The target was a MoaD/ThiS family protein from Nocardioides.

Target sequence: MSPESSPSSQNETQIIVRYWASARAATGVNEDRLSTDGTLSISDVRDRVLALHPDSDNLERVVASCSVLVDDEPLGRRDPSTVLVSPGQSVEFLPPFAGG

Starting nanobody, numbered sequentially like the target: QVQLQESGGGLVQPGGSLRLSCAASGRTLGIYLASWFRQAPGKEREFVAVANLIRGSTFYADSVQGRFTVSRDDAKNTVYLQMNSLKPEDTAVYYCAIYLRVSPGIYKWYWGQGTQVTVSA

Predicted complex (target, then binder):
Amino acid sequence: MSPESSPSSQNETQIIVRYWASARAATGVNEDRLSTDGTLSISDVRDRVLALHPDSDNLERVVASCSVLVDDEPLGRRDPSTVLVSPGQSVEFLPPFAGG
Amino acid sequence: QVQLQESGGGLVQPGGSLRLSCAASGRTLGIYLASWFRQAPGKEREFVAVANLIRGSTFYADSVQGRFTVSRDDAKNTVYLQMNSLKPEDTAVYYCAIYLRVSPGIYKWYWGQGTQVTVSA
């Protein structure tokens, strides 16, 4: 029976990481799901993203240039090592737009 | 310009322990992450562990959490993977990988050649 195979309903145990624009191109995926039994800092999330995509040569540069959203709230000037995320939350990497 | 040499693999019985070593030589300044991966026959390479060598934080795949530990010896430019309570499903070729800055804003992964770990009764 295929109705009980709904993997999107399991995000309460995972942190969802979404990639946009050049970040999506660099990872080759729209999202990653990070399984954890506790909280991760944004710095921890970045480290895990890099380790998950070791075939991407430019990923660190792209991610370093991104704005980061946690549940749609910008990280801003906060230190990524001090901002924590929990399972069920989302982290988004948004590259800068070319200024016009 | 960085060479990695893994060692310490071998045959071990279930419940046993092994310590893998990853010795880095060449240009080793600017190493950001040290990571271990493994690939069992017929399977995709999978993440095992990563250490941030600047902040000291470590993370492990769920399947090895609590059994495997990453450590380092800075004097020898060597990263270790201590593997305890080994199971047959840990059988794989284990690869060390180092992520380091090669120029401003550019990082690159360097890989070892792999070391075989076989866990069988």

All structures and binding effects described here were computed, not measured.

The first mutant, N52I/Y107L/K108R, brought a predicted gain in binding over the starting design and became the reference. In CDR2, Ile52 gave up asparagine's hydrogen bond to target Asp47 but still packed against it. In CDR3, Leu107 lay against target Glu60 as the tyrosine had, while Arg108 reached target Asp57, where the lysine had made no lasting contact. The gain could not be assigned to any one mutation.

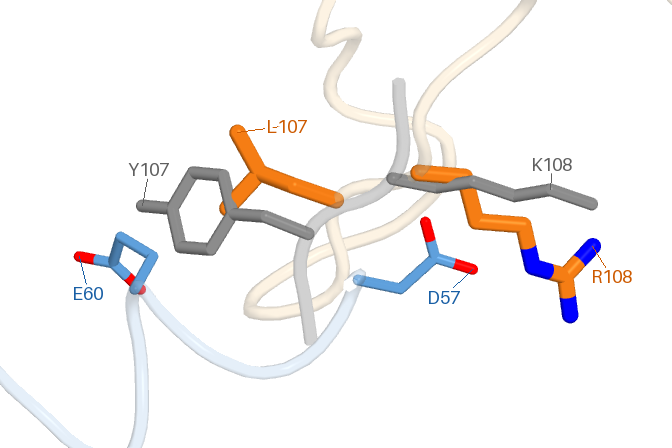
Y107L/K108R beside target Asp57 and Glu60, with old side chains in gray, new ones in orange and target residues in blue. Throughout, dashed lines are the polar contacts of just the one model drawn; the text goes by what most predictions agree on, which may be fewer bonds.

Relative to the reference, L33I/V50A was predicted to bind better, and it was carried forward. Ile33 in CDR1 kept leucine's packing on target Leu50 and Ala51, while Ala50 in CDR2 only grazed Ala51. The binder's Ser35 gained a hydrogen bond to the Ala51 backbone, and its Phe37 and Phe59 reached target Leu52, although its Tyr32 lost contact. Less bulk may have let the target helix settle closer.

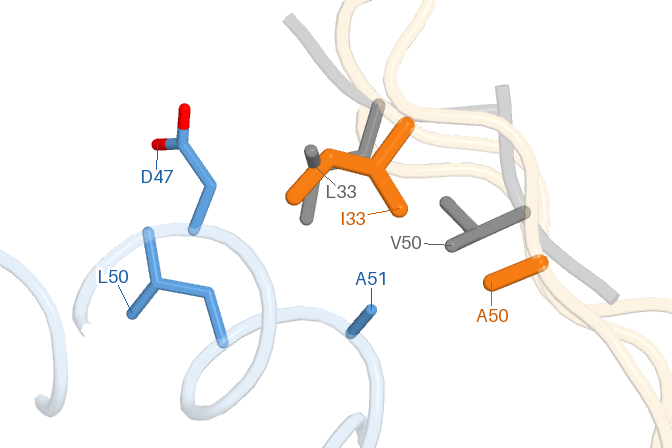
L33I/V50A with target Asp47, Leu50 and Ala51.

The R55F/F59L mutant appeared in the model to bind far less strongly than the reference. In CDR2, Arg55 had packed on target Ser43 and formed a salt bridge with Asp47, whereas the uncharged phenylalanine found no stable partner. Leu59 held on to target Arg48 and Leu52 but fell short of Ala51, which the phenylalanine it replaced had covered.

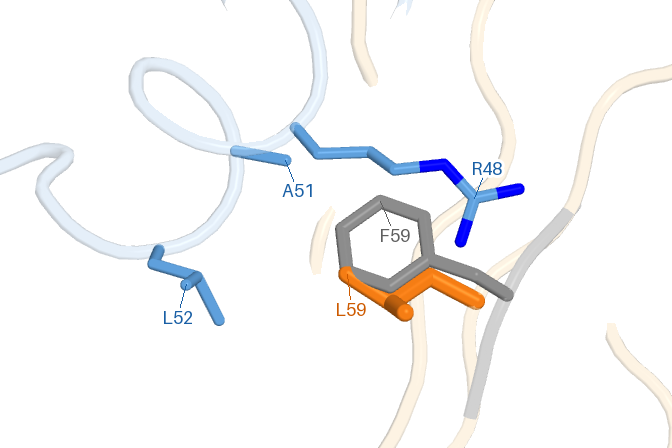
F59L with target Arg48, Ala51 and Leu52.

For R55Y/F59P/Y99K, the computed consequence was a large loss of binding. Tyr55 rested on target Asp47 without a salt bridge, and Pro59 retained only target Arg48. In CDR3, Lys99 turned tyrosine's hydrogen bond with target Glu60 into a salt bridge, which apparently could not offset the other changes.

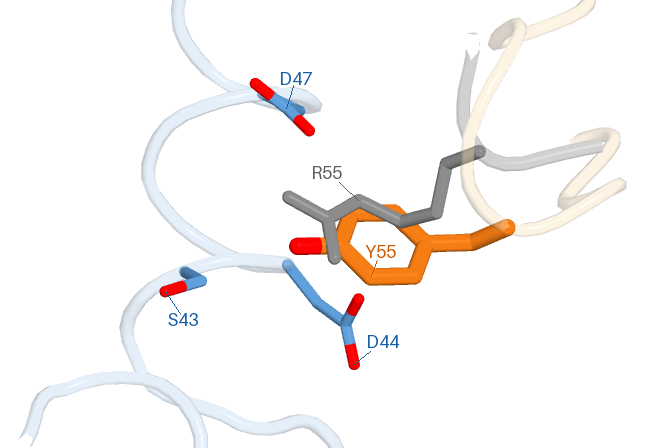
R55Y with target Ser43, Asp44 and Asp47.

Against the reference, S35R/R55K/F59V was expected to bind far worse. No reliable pose emerged, so the new contacts were unknown. Lysine preserved the positive charge at binder position 55, but valine offered less surface than Phe59, and arginine was probably too large for the spot where the binder's Ser35 had met the backbone of target Ala51.

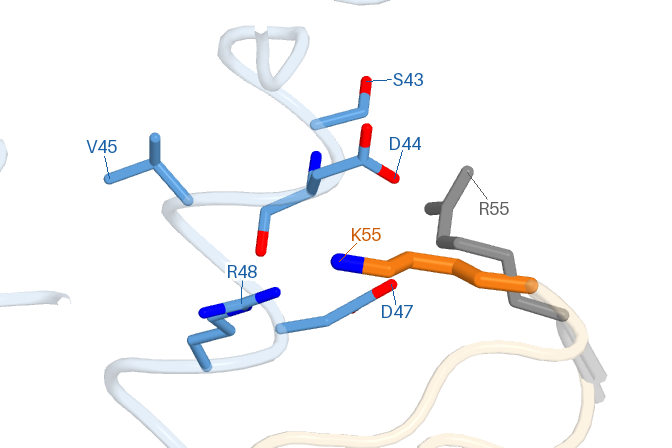
R55K laid onto the earlier design's pose, with target Ser43, Asp44, Asp47 and Arg48.

The calculation suggested that A50W/L107R/W109E bound much more weakly than the reference, and it left the pose uncertain. Tryptophan added great bulk beside target Ala51, while arginine replaced a leucine that by now only brushed target Glu60. In CDR3, Trp109 had packed on target Ala51 and Pro54, with a backbone hydrogen bond to Asp57. Glutamate removed that ring and risked repulsion from the target's acidic loop.

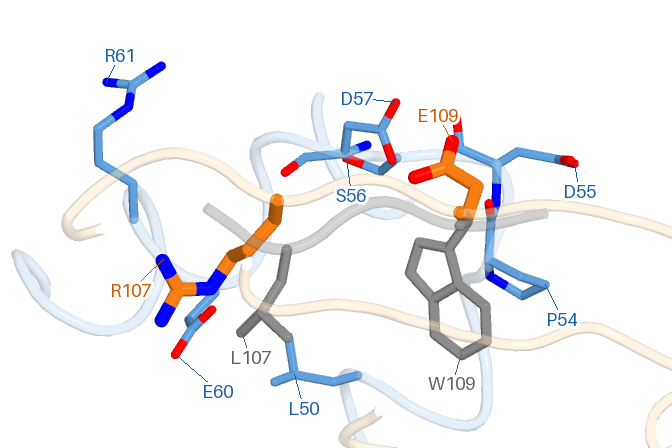
W109E/L107R laid onto the earlier design's pose, with target Pro54, Asp55, Asp57 and Glu60.

I52A/L107M made essentially no difference to predicted binding, and the reference was kept. Ala52 still packed on target Asp47, and Met107 was as marginal a contact for target Glu60 as leucine had been. Neither position seemed to depend on a large hydrophobic side chain.

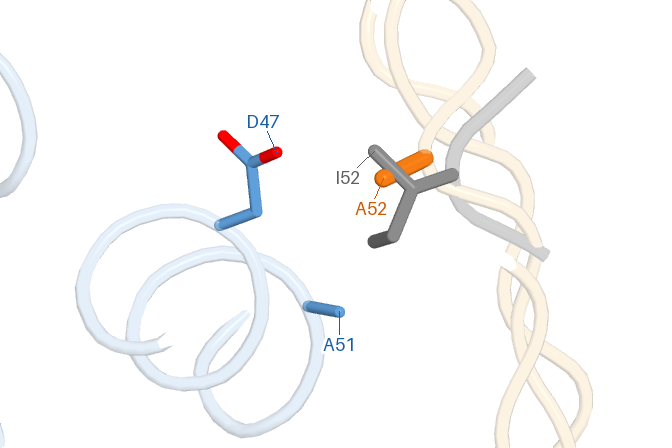
I52A with target Asp47 and Ala51.

Compared with the reference, I33N/F59L was predicted to bind far worse, and it could not be placed on the target with confidence. Asparagine put a polar amide where Ile33 had met the nonpolar target residues Leu50 and Ala51, and leucine again removed the ring at binder position 59. Both plausibly weakened the same hydrophobic patch.

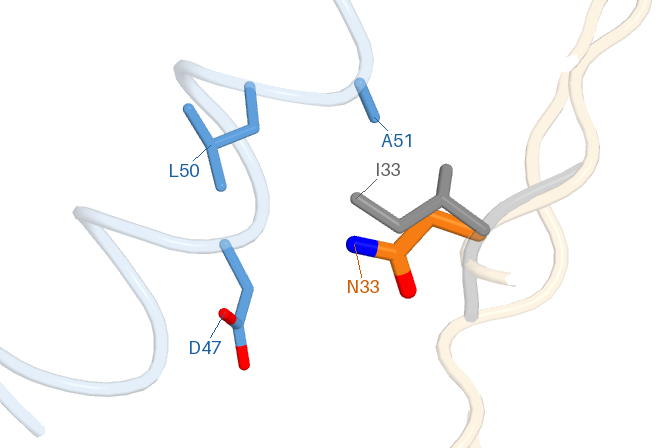
I33N laid onto the earlier design's pose, with target Asp47, Leu50 and Ala51.

As modelled, the S35R/T58V mutant held the target much less tightly than the reference, with no dependable pose. Thr58 in CDR2 had scarcely met target Arg48, and valine is similar in size. Suspicion therefore fell on Arg35, a long, charged replacement for the serine bonded to target Ala51, though it was not tested alone.

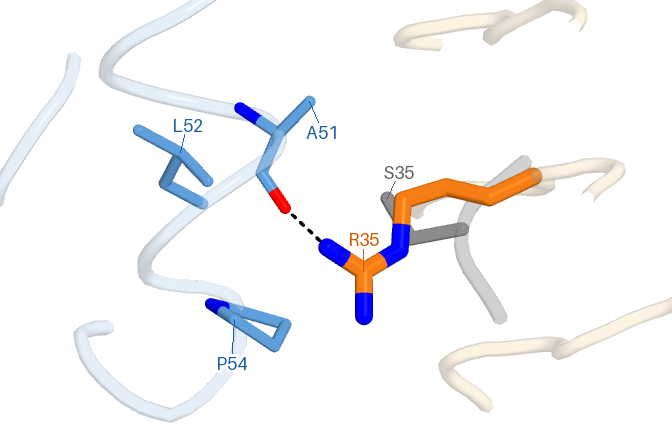
S35R with target Ala51, Leu52 and Pro54.

With I52N/F59D/W109Y, the predicted result was a steep drop in binding and an unresolved pose. Asn52 restored the starting residue beside target Asp47, and Tyr109 offered target Pro54 a smaller ring than tryptophan. Asp59 could in principle pair with target Arg48, but it put a charge where phenylalanine had also covered the nonpolar Ala51 and Leu52.

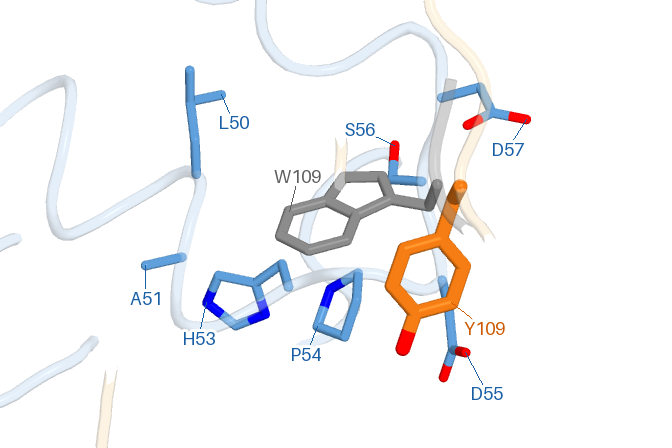
W109Y laid onto the earlier design's pose, with target Leu50, Ala51, Pro54 and Asp57.

Relative to the reference, I33V/F59S/Y99L was computed to bind far worse. Val33 kept target Ala51 but lost Leu50, and Ser59 kept target Arg48 but lost Ala51 and Leu52. Leu99 packed on target Leu50, yet could not make tyrosine's hydrogen bond to Glu60. The smaller side chains seemed to leave the helix poorly covered.

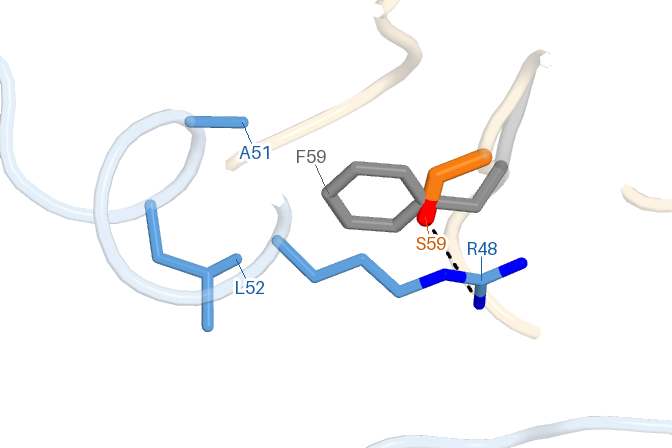
F59S with target Arg48, Ala51 and Leu52.

The prediction was that I33D/A97K bound far less strongly than the reference, and no trustworthy pose was found. Ile33 had packed on target Leu50 and Ala51, and Ala97 in CDR3 on target Pro54. Burying charges against these nonpolar surfaces would be costly, since they cannot replace the water a charged group loses.

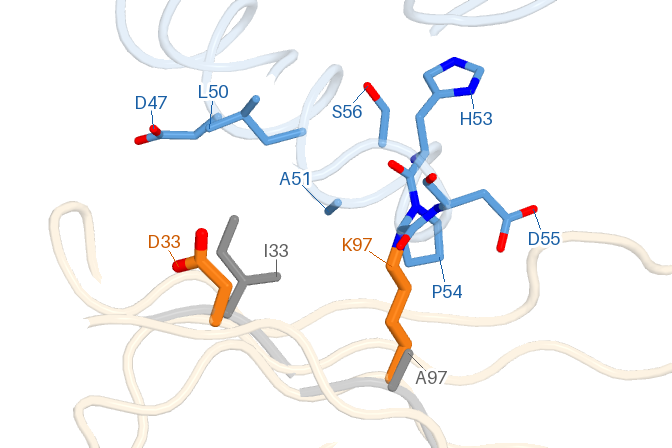
I33D/A97K laid onto the earlier design's pose, with target Leu50, Ala51 and Pro54.

For T28I/L107R, the computed consequence was a gain in binding, and this mutant became the reference. Arg107 formed a salt bridge with target Glu60, which leucine had hardly reached, and framework Trp111 gained a hydrogen bond to target Asp55. Position 28 in CDR1 made no lasting contact before or after, so the salt bridge was the likelier cause. The earlier loss with Arg107 had probably come from its companion mutations.

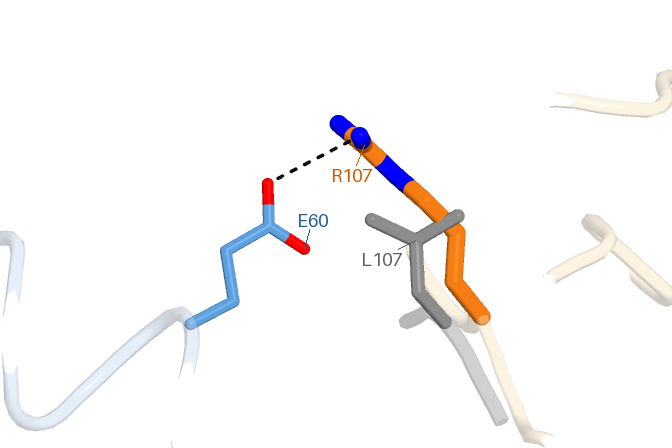
L107R with target Glu60.

Against this reference, I33L/A50R/R108K was expected to bind far worse, and its pose was uncertain. Leu33, beside target Leu50 and Ala51, and Lys108, near target Asp57, both restored starting residues. The unfamiliar element was Arg50, whose length and charge probably did not suit the small space facing target Ala51.

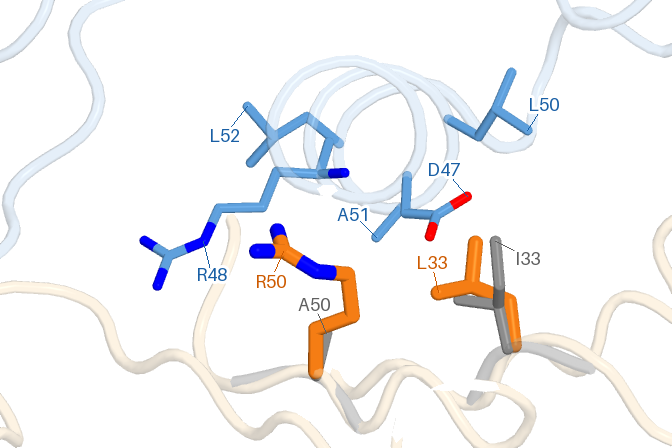
I33L/A50R laid onto the earlier design's pose, with target Asp47, Leu50, Ala51 and Leu52.

In the model, A50F/R108N bound much more weakly than the reference. Phe50 made new packing contacts with target Arg48 and Ala51, but the binder's Phe37 lost target Leu52, and its Phe59 lost both Ala51 and Leu52. Asn108, like arginine, only skimmed target Asp57. The added ring seemed to act as a wedge, making contacts at its neighbors' expense.

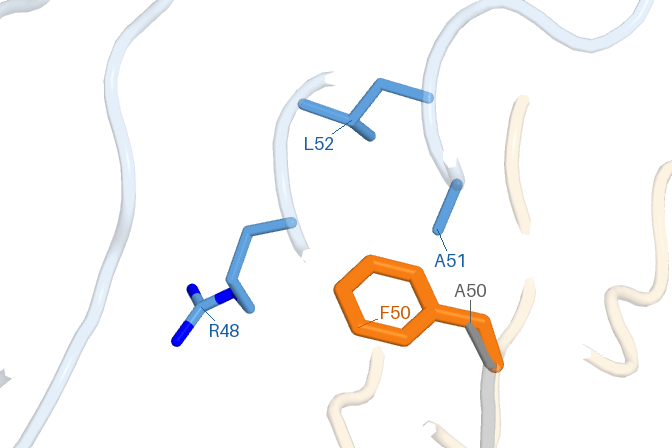
A50F with target Arg48, Ala51 and Leu52.

S35E/A50S gave a large predicted loss of binding, with no convincing pose. Glutamate was longer than the binder's Ser35 and, when charged, could not donate a hydrogen bond to the backbone of target Ala51. Ser50 stayed small but added polarity beside the same target residue. Either could have contributed.

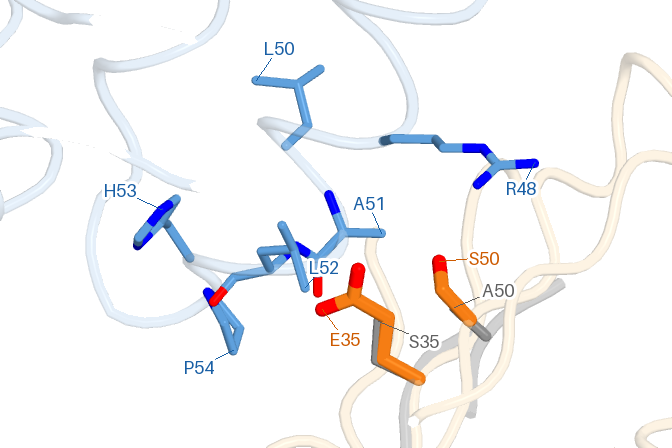
S35E/A50S laid onto the earlier design's pose, with target Leu50, Ala51, Leu52 and Pro54.

Relative to the reference, I33T/F59Y was predicted to bind worse. Thr33 kept target Ala51 but lost Leu50, while Tyr59 kept target Arg48 and Leu52 but lost Ala51. The binder's Tyr99 and Trp109 picked up Leu50, and its Trp111 lost the hydrogen bond to target Asp55. Keeping a branched residue and an aromatic ring may have limited the damage.

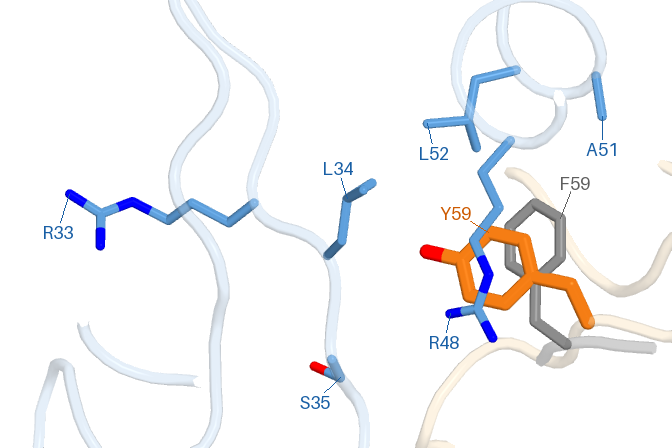
F59Y with target Arg48, Ala51 and Leu52.

The best design overall was thus the T28I/L107R mutant, which differed from the start by T28I/L33I/V50A/N52I/Y107R/K108R. It was predicted to bind far better than the starting nanobody, with a confidently modelled interface.

Final sequence: QVQLQESGGGLVQPGGSLRLSCAASGRILGIYIASWFRQAPGKEREFVAAAILIRGSTFYADSVQGRFTVSRDDAKNTVYLQMNSLKPEDTAVYYCAIYLRVSPGIRRWYWGQGTQVTVSA

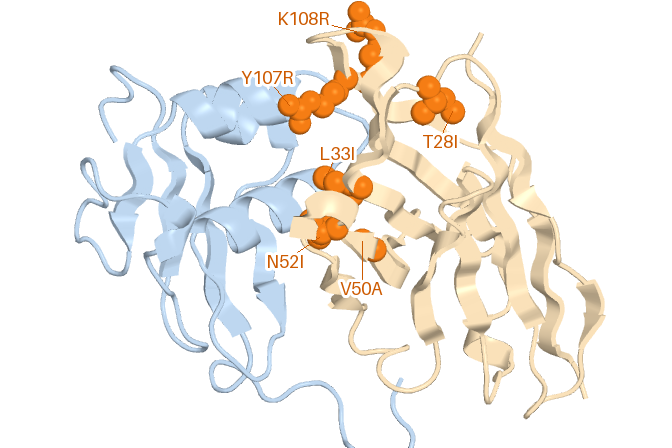
The whole final complex, with the target in pale blue, the binder in pale orange and side chains that differ from the start as orange spheres.

The predictions favored a close, largely nonpolar fit around target Leu50, Ala51, Leu52 and Pro54. The binder supplied it with Ile33, Phe59 and Trp109, supported by framework Phe37, Phe47 and Trp111. Among these larger side chains, the preferred residues were small: Ser35 for its hydrogen bond to the target backbone, Ala50 to leave room, and Ala97 against target Pro54.

Around that patch, the predictions favored positive partners for the target's acids. The binder's Arg55 paired with Asp47, its Arg107 with Glu60 and its framework Arg45 with Asp55, while its Tyr99 added a hydrogen bond to Glu60. Binder position 52 appeared to tolerate either isoleucine or alanine.

The predictions disfavored mutants with bulk or charge at binder positions 35, 50 or 97, smaller or polar residues at 33, or any tested replacement of Arg55, Phe59 or Trp109. Because mutations always came in groups, these preferences remained inferences from the pattern across mutants.